# Designing a minibinder against an RNA methyltransferase domain protein

A proline near the start of a short helix marks this site, with a tyrosine and a threonine beside it and charged side chains all around. The target is an RNA 2-O ribose methyltransferase substrate binding domain-containing protein from Nitrospirota, possibly just one domain of it.

Target sequence: MPTSDFSSFAELTAAQSSRIKRLLKEKQVRDADQVFVMEGAKPIRELLRVKSPAIEAVVVTQPYLDTCEPAVRRSLEAQRVYLCRNTLFEKLSDATSSQGILAVIKKPAWEQAGIFKRPQMLGIYGECLQDPTNVGTIIRTAAAFGLDGLWLSADSADVFNPKIVRATAGTLLKLPVFIVKDAGNLARFQCTLLAADSSGKHARRLDEITSIPAKTIIAVGNESRGLSSDTLRAAAIRFHIPISQDAESLNVAASAAVAAYYFSRLPRE

The binder has 78 residues and faces the site with its first and fourth helices.

Starting binder: GERAKRELRRSYREVIRRLYELMDGQTERALRVLEEFNRKYPFPEADYEQAKRLIRAGDKDALGILFVKVLVRALRRL

The predicted pose of the binder on its target:
């Protein structure tokens, strides 16, 4: 059915635009409303295709509606959609080139204890990961290797800030992510920490580890300082990834990716 | 004016819908349609070259995103 009549969508109100601006800037507002803002045609199209109940509202510009595929246009008709002028949309959008579509998405509600009740699990603990690019990469990596979750210390970047959401596309809705005070909070779940420690003389080479415990969390640390002493002491095994003598250390997201791939393929004890 | 903006949006909508249809196996026809459109509504050179690459790749999502960018820029000049 051909339709290009988009005049049926209500216009975005000033109150709605003000709320979206606050959601983009203020963690407190995201936490209070239990929503975040997702921008981008591709991840939102996927949510529309599966009729995801996570979509609270969609905001579009007229140029987006003029150029999107007809199937996407039809999917939008089933949603709460608001039309937004280009100039206003650019103020709502991140500083990069606007695609003319964003959505207010409900935060997923994950059950942490249930993950540890599984017979096996593999996850990542990120300690004081403050660069949104690294956090976003680790989320995508963990999801790509089918890991069971990501745990972040409270002083890490908020995964629902726009930079991380953009970097993770729709993956953020698929991977369980939890905030914990520190590695000690994980101890109550009877899991084993394997800690990345490129600077410690007590670290085993990654490739010398040939099996891992049934419930394992890979710990990676701050971009500059690595893991805290408390986290290293809590770890059952410290490991390093061998690199060339002349090379600088691996980026934390690269280290997490290599470790996640390697350990995800190992037999469980 | 507003009339010119409406005509430009309609032209973009019509051409990209035709490109989407042709990209399902008629790539050379899609490239000719883009070329004819570009003569009437010129793209910046880099964007035109990118549009051709995306048509050859069959990447409708990326083409749509590129068209949003080019259309918004063109509307600002009216």
């Amino acid at each position: 059915m051909p339709t290009s009549d988009f005049s049926s969508f209500a216009e975005l109100t000033a109150a709605q635009s003000s709320r979206i601006k606050r959601l983009l800037k203020e963690k407190q507002v995201r936490d209070a409303d239990q929503v975040f803002v997702m921008e981008g045609a591709k991840p939102i199209r996927e949510l529309l295709r599966v009729k995801s109940p996570a979509i609270e509202a969609v905001v579009v510009t007229q140029p987006y509606l003029d150029t999107c595929e007809p199937a996407v246009r039809r999917s939008l008709e089933a949603q709460r959609v608001y039309l937004c002028r280009n100039t206003l949309f650019e103020k709502l959008s991140d500083a990069t080139s606007s695609q003319g579509i964003l959505a207010v998405i409900k935060k997923p509600a994950w059950e942490q204890a249930g993950i540890f009740k599984r017979p096996q699990m593999l996850g990542i603990y990120g300690e004081c990961l403050q660069d949104p690019t690294n956090v976003g990469t680790i989320i995508r990596t963990a999801a790509a290797f089918g890991l069971d979750g990501l745990w972040l210390s409270a002083d890490s970047a908020d995964v629902f800030n726009p930079k991380i959401v953009r970097a993770t596309a729709g993956t953020l809705l698929k991977l369980p992510v939890f905030i914990v005070k520190d590695a000690g909070n994980l101890a109550r779940f009877q899991c084993t920490l394997l800690a990345a420690d490129s600077s410690g003389k007590h670290a085993r080479r990654l490739d010398e580890i040939t099996s891992i415990p049934a419930k394992t969390i890979i710990a990676v640390g701050n971009e500059s300082r690595g893991l805290s002493s408390d986290t290293l002491r809590a770890a059952a095994i410290r490991f390093h990834i061998p690199i060339s003598q002349d090379a600088e250390s691996l980026n934390v997201a690269a280290s997490a990716a290599v470790a996640a791939y390697y350990f995800s393929r190992l037999p469980r004890e | 004016g507003e009339r010119a903006k409406r005509e430009l949006r309609r032209s973009y909508r019509e051409v990209i819908r035709r490109l989407y249809e042709l990209m399902d196996g008629q790539t050379e026809r899609a490239l000719r349609v883009l070329e004819e459109f570009n003569r009437k509504y010129p793209f910046p050179e880099a964007d035109y070259e990118q549009a051709k690459r995306l048509i050859r790749a069959g990447d409708k999502d990326a083409l749509g995103i590129l068209f949003v960018k080019v259309l918004v820029r063109a509307l600002r000049r009216l």

All structures and outcomes here are computed predictions, and none was measured. Each design makes one or two swaps in the running best, which at first is the starting binder.

1. What does Phe67Asn + Leu71Arg do to the binder's fourth helix, where Phe67 rests on target Thr67 and Leu71 on target Pro63? The design ranks far worse, and the start remains the running best. No reliable bound arrangement emerges. Making two hydrophobic contact residues polar is the likely cause, though their shares cannot be separated.

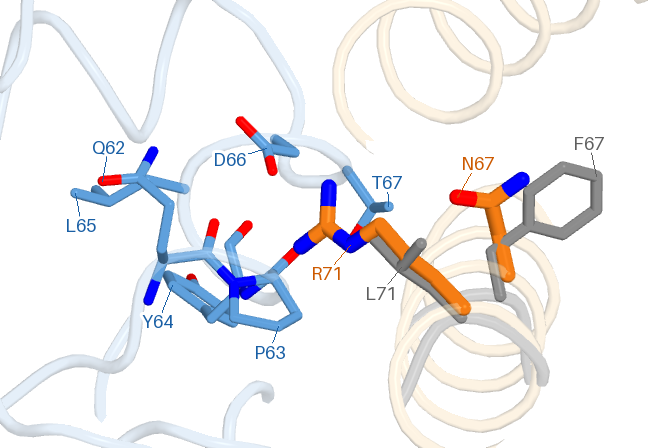
Phe67Asn + Leu71Arg is laid onto the earlier pose near target Pro63 and Thr67, with old side chains gray, new ones orange and target residues blue. Here and below, any dashes link polar atoms that lie close in one sampled model; only those that persist from model to model count as bonds in the text.

2. How does Arg17Glu + Asp61Glu fare, when binder Arg17 only grazes target Pro70, and binder Asp61 pairs with target Arg45 but lies near the like-charged target Glu69? It is predicted to strengthen binding and becomes the running best. Glu17 forms a salt bridge with target Arg73. Glu61 keeps its bridge, lies against target Lys42 and Arg45, and hydrogen-bonds to the Lys42 backbone. The added charge pair, the longer reach, or both could be responsible.

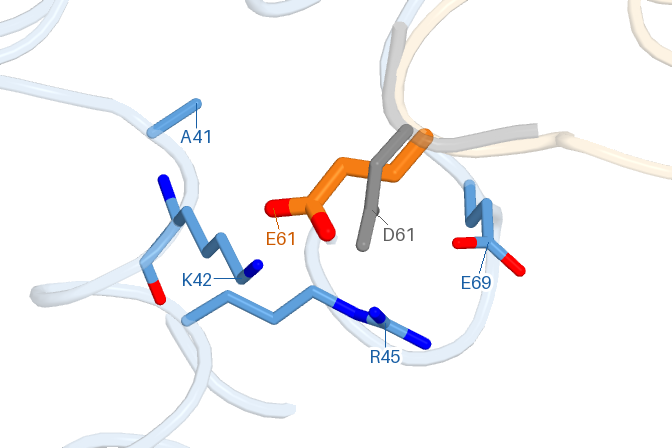
Asp61Glu is shown with target Ala41, Lys42, Arg45 and Glu69.

3. What about Ala62Asp, at a fourth-helix position with no lasting target contact? This design is expected to be a much stronger binder and is carried forward. Asp62 forms a salt bridge with target Lys42, and binder Ile65 now touches that lysine too. Two hydrogen bonds to the target backbone are lost, but the new contacts apparently outweigh them.

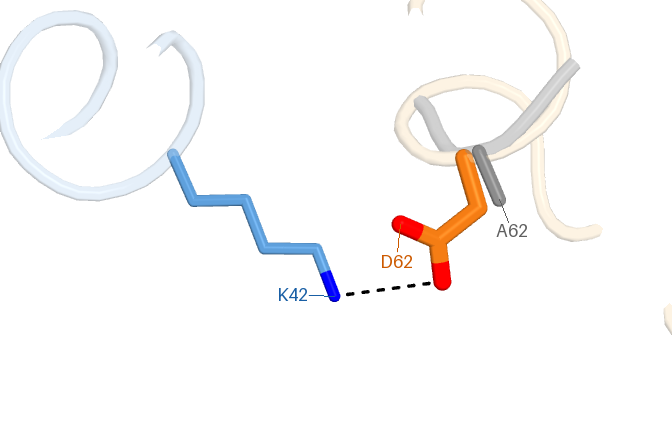
Ala62Asp is shown with target Lys42.

4. Binder Ile65 sits against target Ala41, Lys42 and Gln99, so what follows from Ile65Ser? The swap is predicted to be harmful and is dropped. Serine only brushes Ala41 and Gln99, and binder Asp62 loses its salt bridge. Isoleucine's bulk probably fills this space and helps position the neighboring acids.

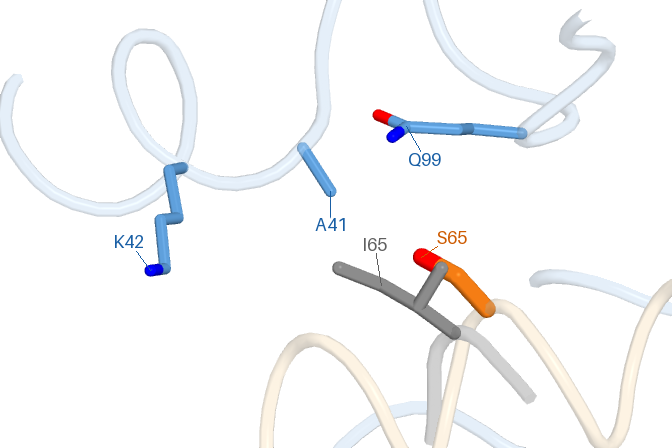
Ile65Ser appears beside target Ala41, Lys42 and Gln99.

5. How does Glu14Thr compare, replacing a first-helix residue that has no regular partner on the target? It is predicted to be neutral, and the running best stands. Threonine finds no partner either, which likely explains the result, although binder Val68 picks up a contact with target Pro63.

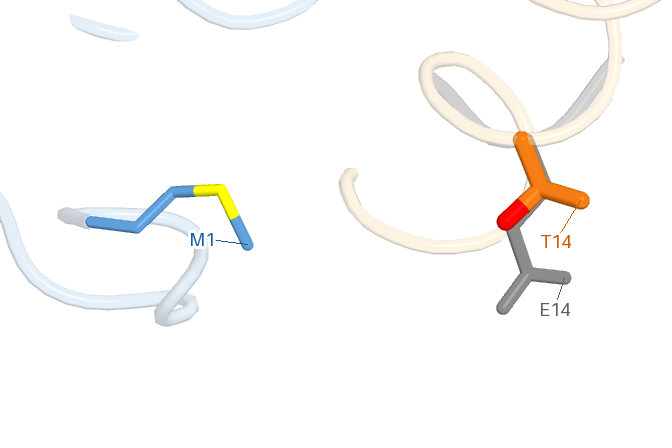
Glu14Thr is shown with target Met1.

6. What happens with Arg6Glu + Arg76Lys, given that binder Arg6 makes no consistent contact and binder Arg76 pairs with target Glu90? The pair is predicted to be harmless, but brings no gain and is not kept. Glu6 stays out of contact, while Lys76 preserves the salt bridge, suggesting that either positive side chain serves there.

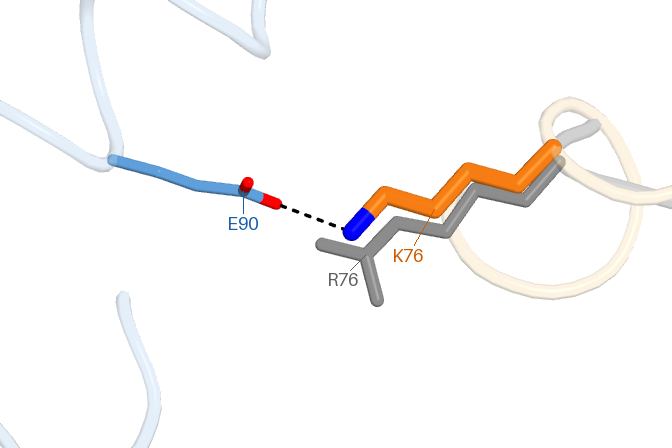
Arg76Lys appears with target Glu90.

7. Where does Arg9Lys + Glu61Asn land, when binder Arg9 touches target Gln62 and pairs with target Asp66, and binder Glu61 touches target Lys42 and pairs with target Arg45? It ranks far worse and is set aside. The binder can no longer be placed with confidence. Removing the negative charge facing Arg45 is a plausible cause, but the lysine may contribute as well.

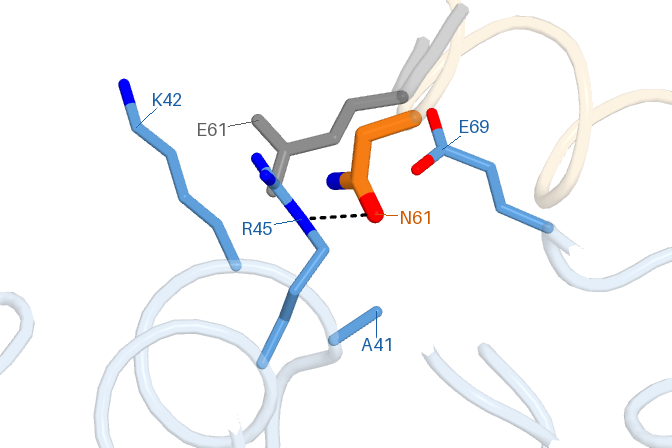
Glu61Asn is shown among target Ala41, Lys42, Arg45 and Glu69.

8. Binder Tyr20 hydrogen-bonds to the backbone of target Thr67 and covers target Cys68, Glu69 and Pro70, while binder Phe67 leans on that same threonine. What does Tyr20Phe + Phe67Tyr do? It is predicted to weaken binding greatly, so neither swap stays. Phe20 loses the hydrogen bond and the Pro70 contact, while Tyr67 still touches the threonine. The cost may come from the hydroxyl removed, the hydroxyl added at a packed position, or both.

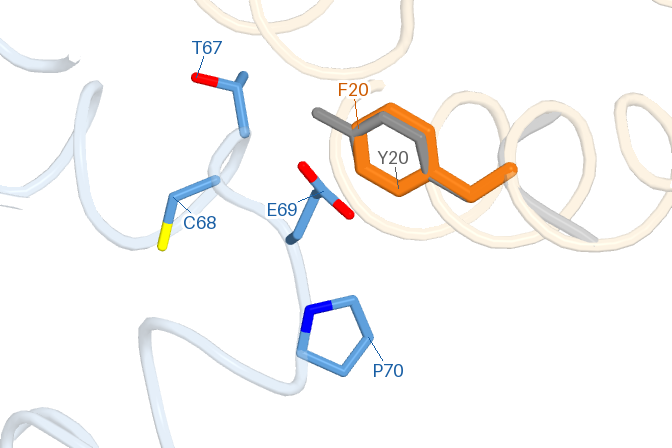
Tyr20Phe appears with target Thr67, Cys68, Glu69 and Pro70.

9. What comes of Arg9Asp alone, replacing the first-helix arginine that meets target Gln62 and Asp66? It is predicted to be strongly deleterious, and Arg9 stays. There is no dependable complex to inspect. Repulsion from Asp66 is one possibility, and aspartate's short side chain and poor fit in helices may also matter.

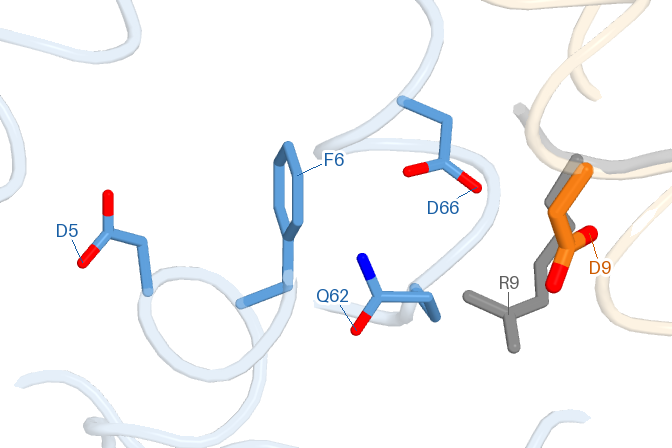
Arg9Asp is shown with target Asp5, Phe6, Gln62 and Asp66.

10. What is the effect of Lys5Arg, early in the first helix, where the lysine has no steady hold on the target? The design ranks about the same, leaving the running best in place. Arginine keeps the charge and also makes no lasting contact, so the interface presumably sees little difference.

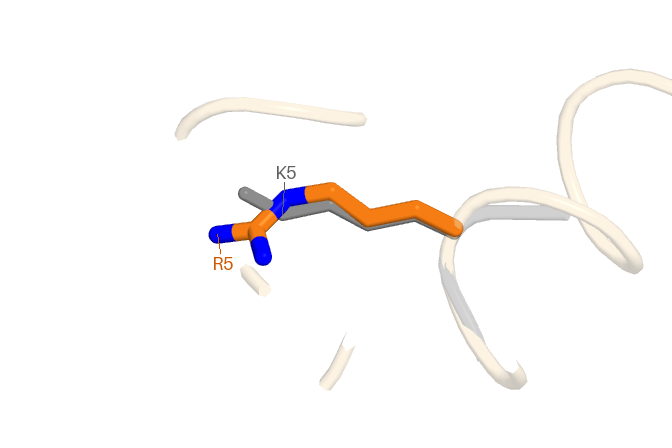
Lys5Arg is shown with no target residue near enough to draw.

11. Binder Val68, on the fourth helix, rests against target Tyr64, so how does Val68His fare? It is predicted to be beneficial and joins the running best. Histidine contacts target Pro63, Tyr64 and Gln99 and hydrogen-bonds to the Gln99 backbone. Its ring seems suited to spanning the target's helix and adjacent loop, offering both a flat face and a polar nitrogen.

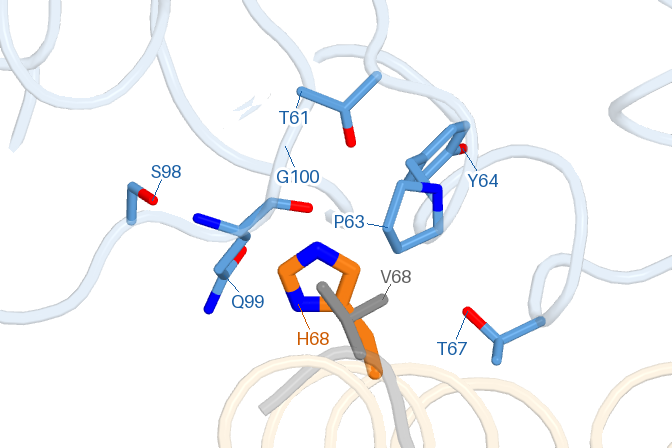
Val68His appears among target residues including Pro63, Tyr64 and Gln99.

12. What should we expect from Arg9Glu, with binder Arg9 still touching target Gln62 and bridging to target Asp66? The swap is predicted to be neutral and is not adopted. Glu9 sits near the like-charged Asp66, and binder Arg13 gains a contact with target Arg73. These contacts do not explain the tolerance well. The salt bridge appears dispensable here, so charge alone is unlikely to explain Arg9Asp. Glutamate suits helices better, and His68, absent from that earlier design, may also cushion the loss.

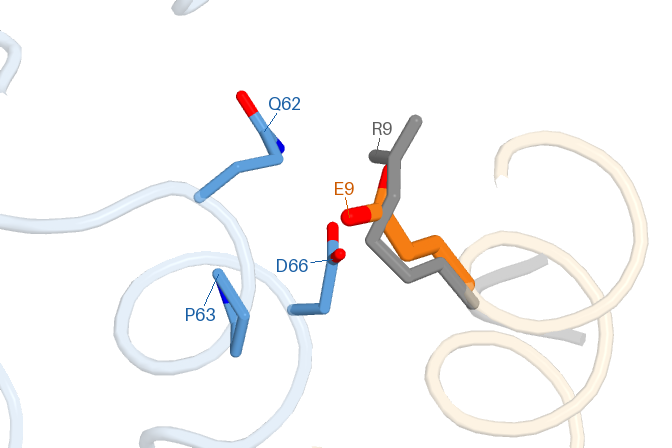
Arg9Glu is shown with target Gln62, Pro63 and Asp66.

13. How does Tyr20His + Gly64Tyr turn out, when binder Tyr20 spans target Thr67 through Pro70 and binder Gly64 hardly reaches that threonine? It is expected to be a weaker binder and is left behind. His20 touches target Glu69 and Pro70 but lacks the backbone hydrogen bond. The binder's new Tyr64 meets Glu69, while binder Lys60 loses that contact. The missing bond may be the cost, though added bulk at position 64 could matter too.

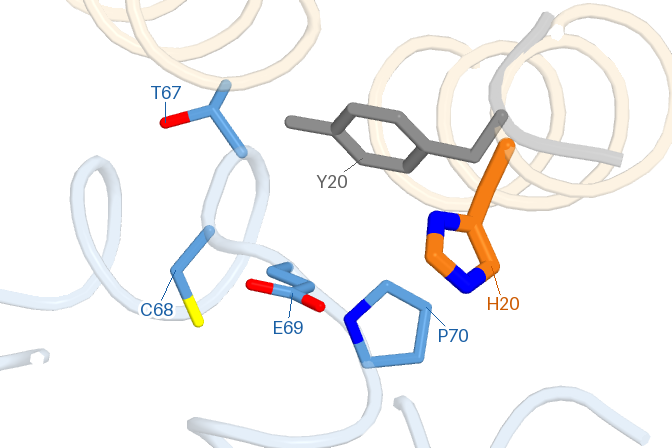
Tyr20His appears with target Thr67, Cys68, Glu69 and Pro70.

14. What results from Ile16Val + Leu71Arg, where binder Ile16 presses on target Thr67 and binder Leu71 on target Pro63? The pair is predicted to be very harmful and is discarded. No trustworthy placement is found. Both designs containing Leu71Arg behave this way, which suggests that a long, charged side chain suits the proline poorly, although neither tests that swap alone.

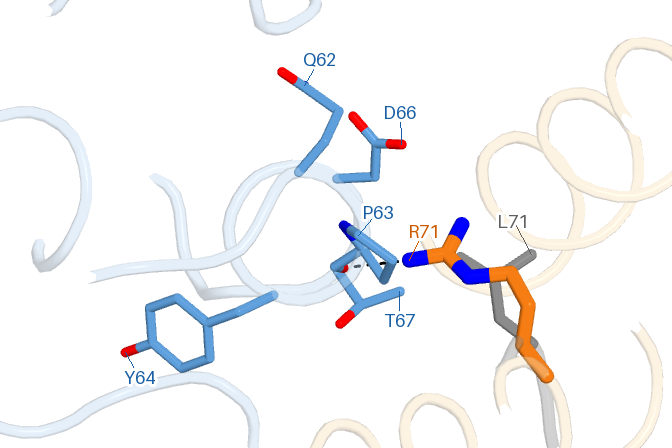
Leu71Arg is shown near target residues including Pro63, Tyr64 and Thr67.

The overall best is design 11, which carries Arg17Glu + Asp61Glu + Ala62Asp + Val68His. It ranks far better than the start, and its interface is predicted with confidence.

Final binder: GERAKRELRRSYREVIERLYELMDGQTERALRVLEEFNRKYPFPEADYEQAKRLIRAGDKEDLGILFHKVLVRALRRL

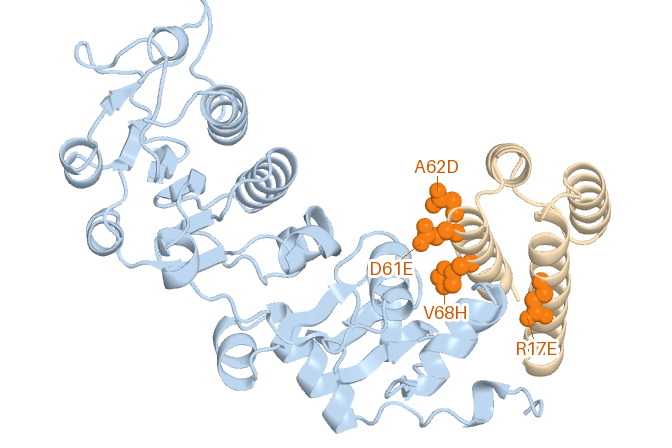
The whole final complex shows the target in pale blue and the binder in pale orange, with side chains that differ from the start as orange spheres.

Against this target, the predictions favor a hydrophobic center, with binder Ile16 and Phe67 on target Thr67, and binder Leu71 and Val72 on target Pro63. That picture rests on contacts and paired swaps, and Val72 is never varied. Single swaps support Ile65 against target Ala41 and Lys42, and His68 reaching the backbone of target Gln99. Binder Tyr20 supplies another backbone hydrogen bond that looks worth keeping.

Around this center, the predictions favor acids facing the target's basic residues: most clearly binder Asp62 opposite Lys42 and, tested together, binder Glu61 opposite Arg45 and binder Glu17 opposite Arg73. Binder position 76 accepts arginine or lysine, and positions 5, 6 and 14 tolerate the swaps tried. The predictions disfavor serine at 65 and aspartate at 9, even though glutamate at 9 is tolerated. With less certainty, they argue against polar replacements at 67 and 71, removing the charge at 61, and giving up the tyrosine at 20.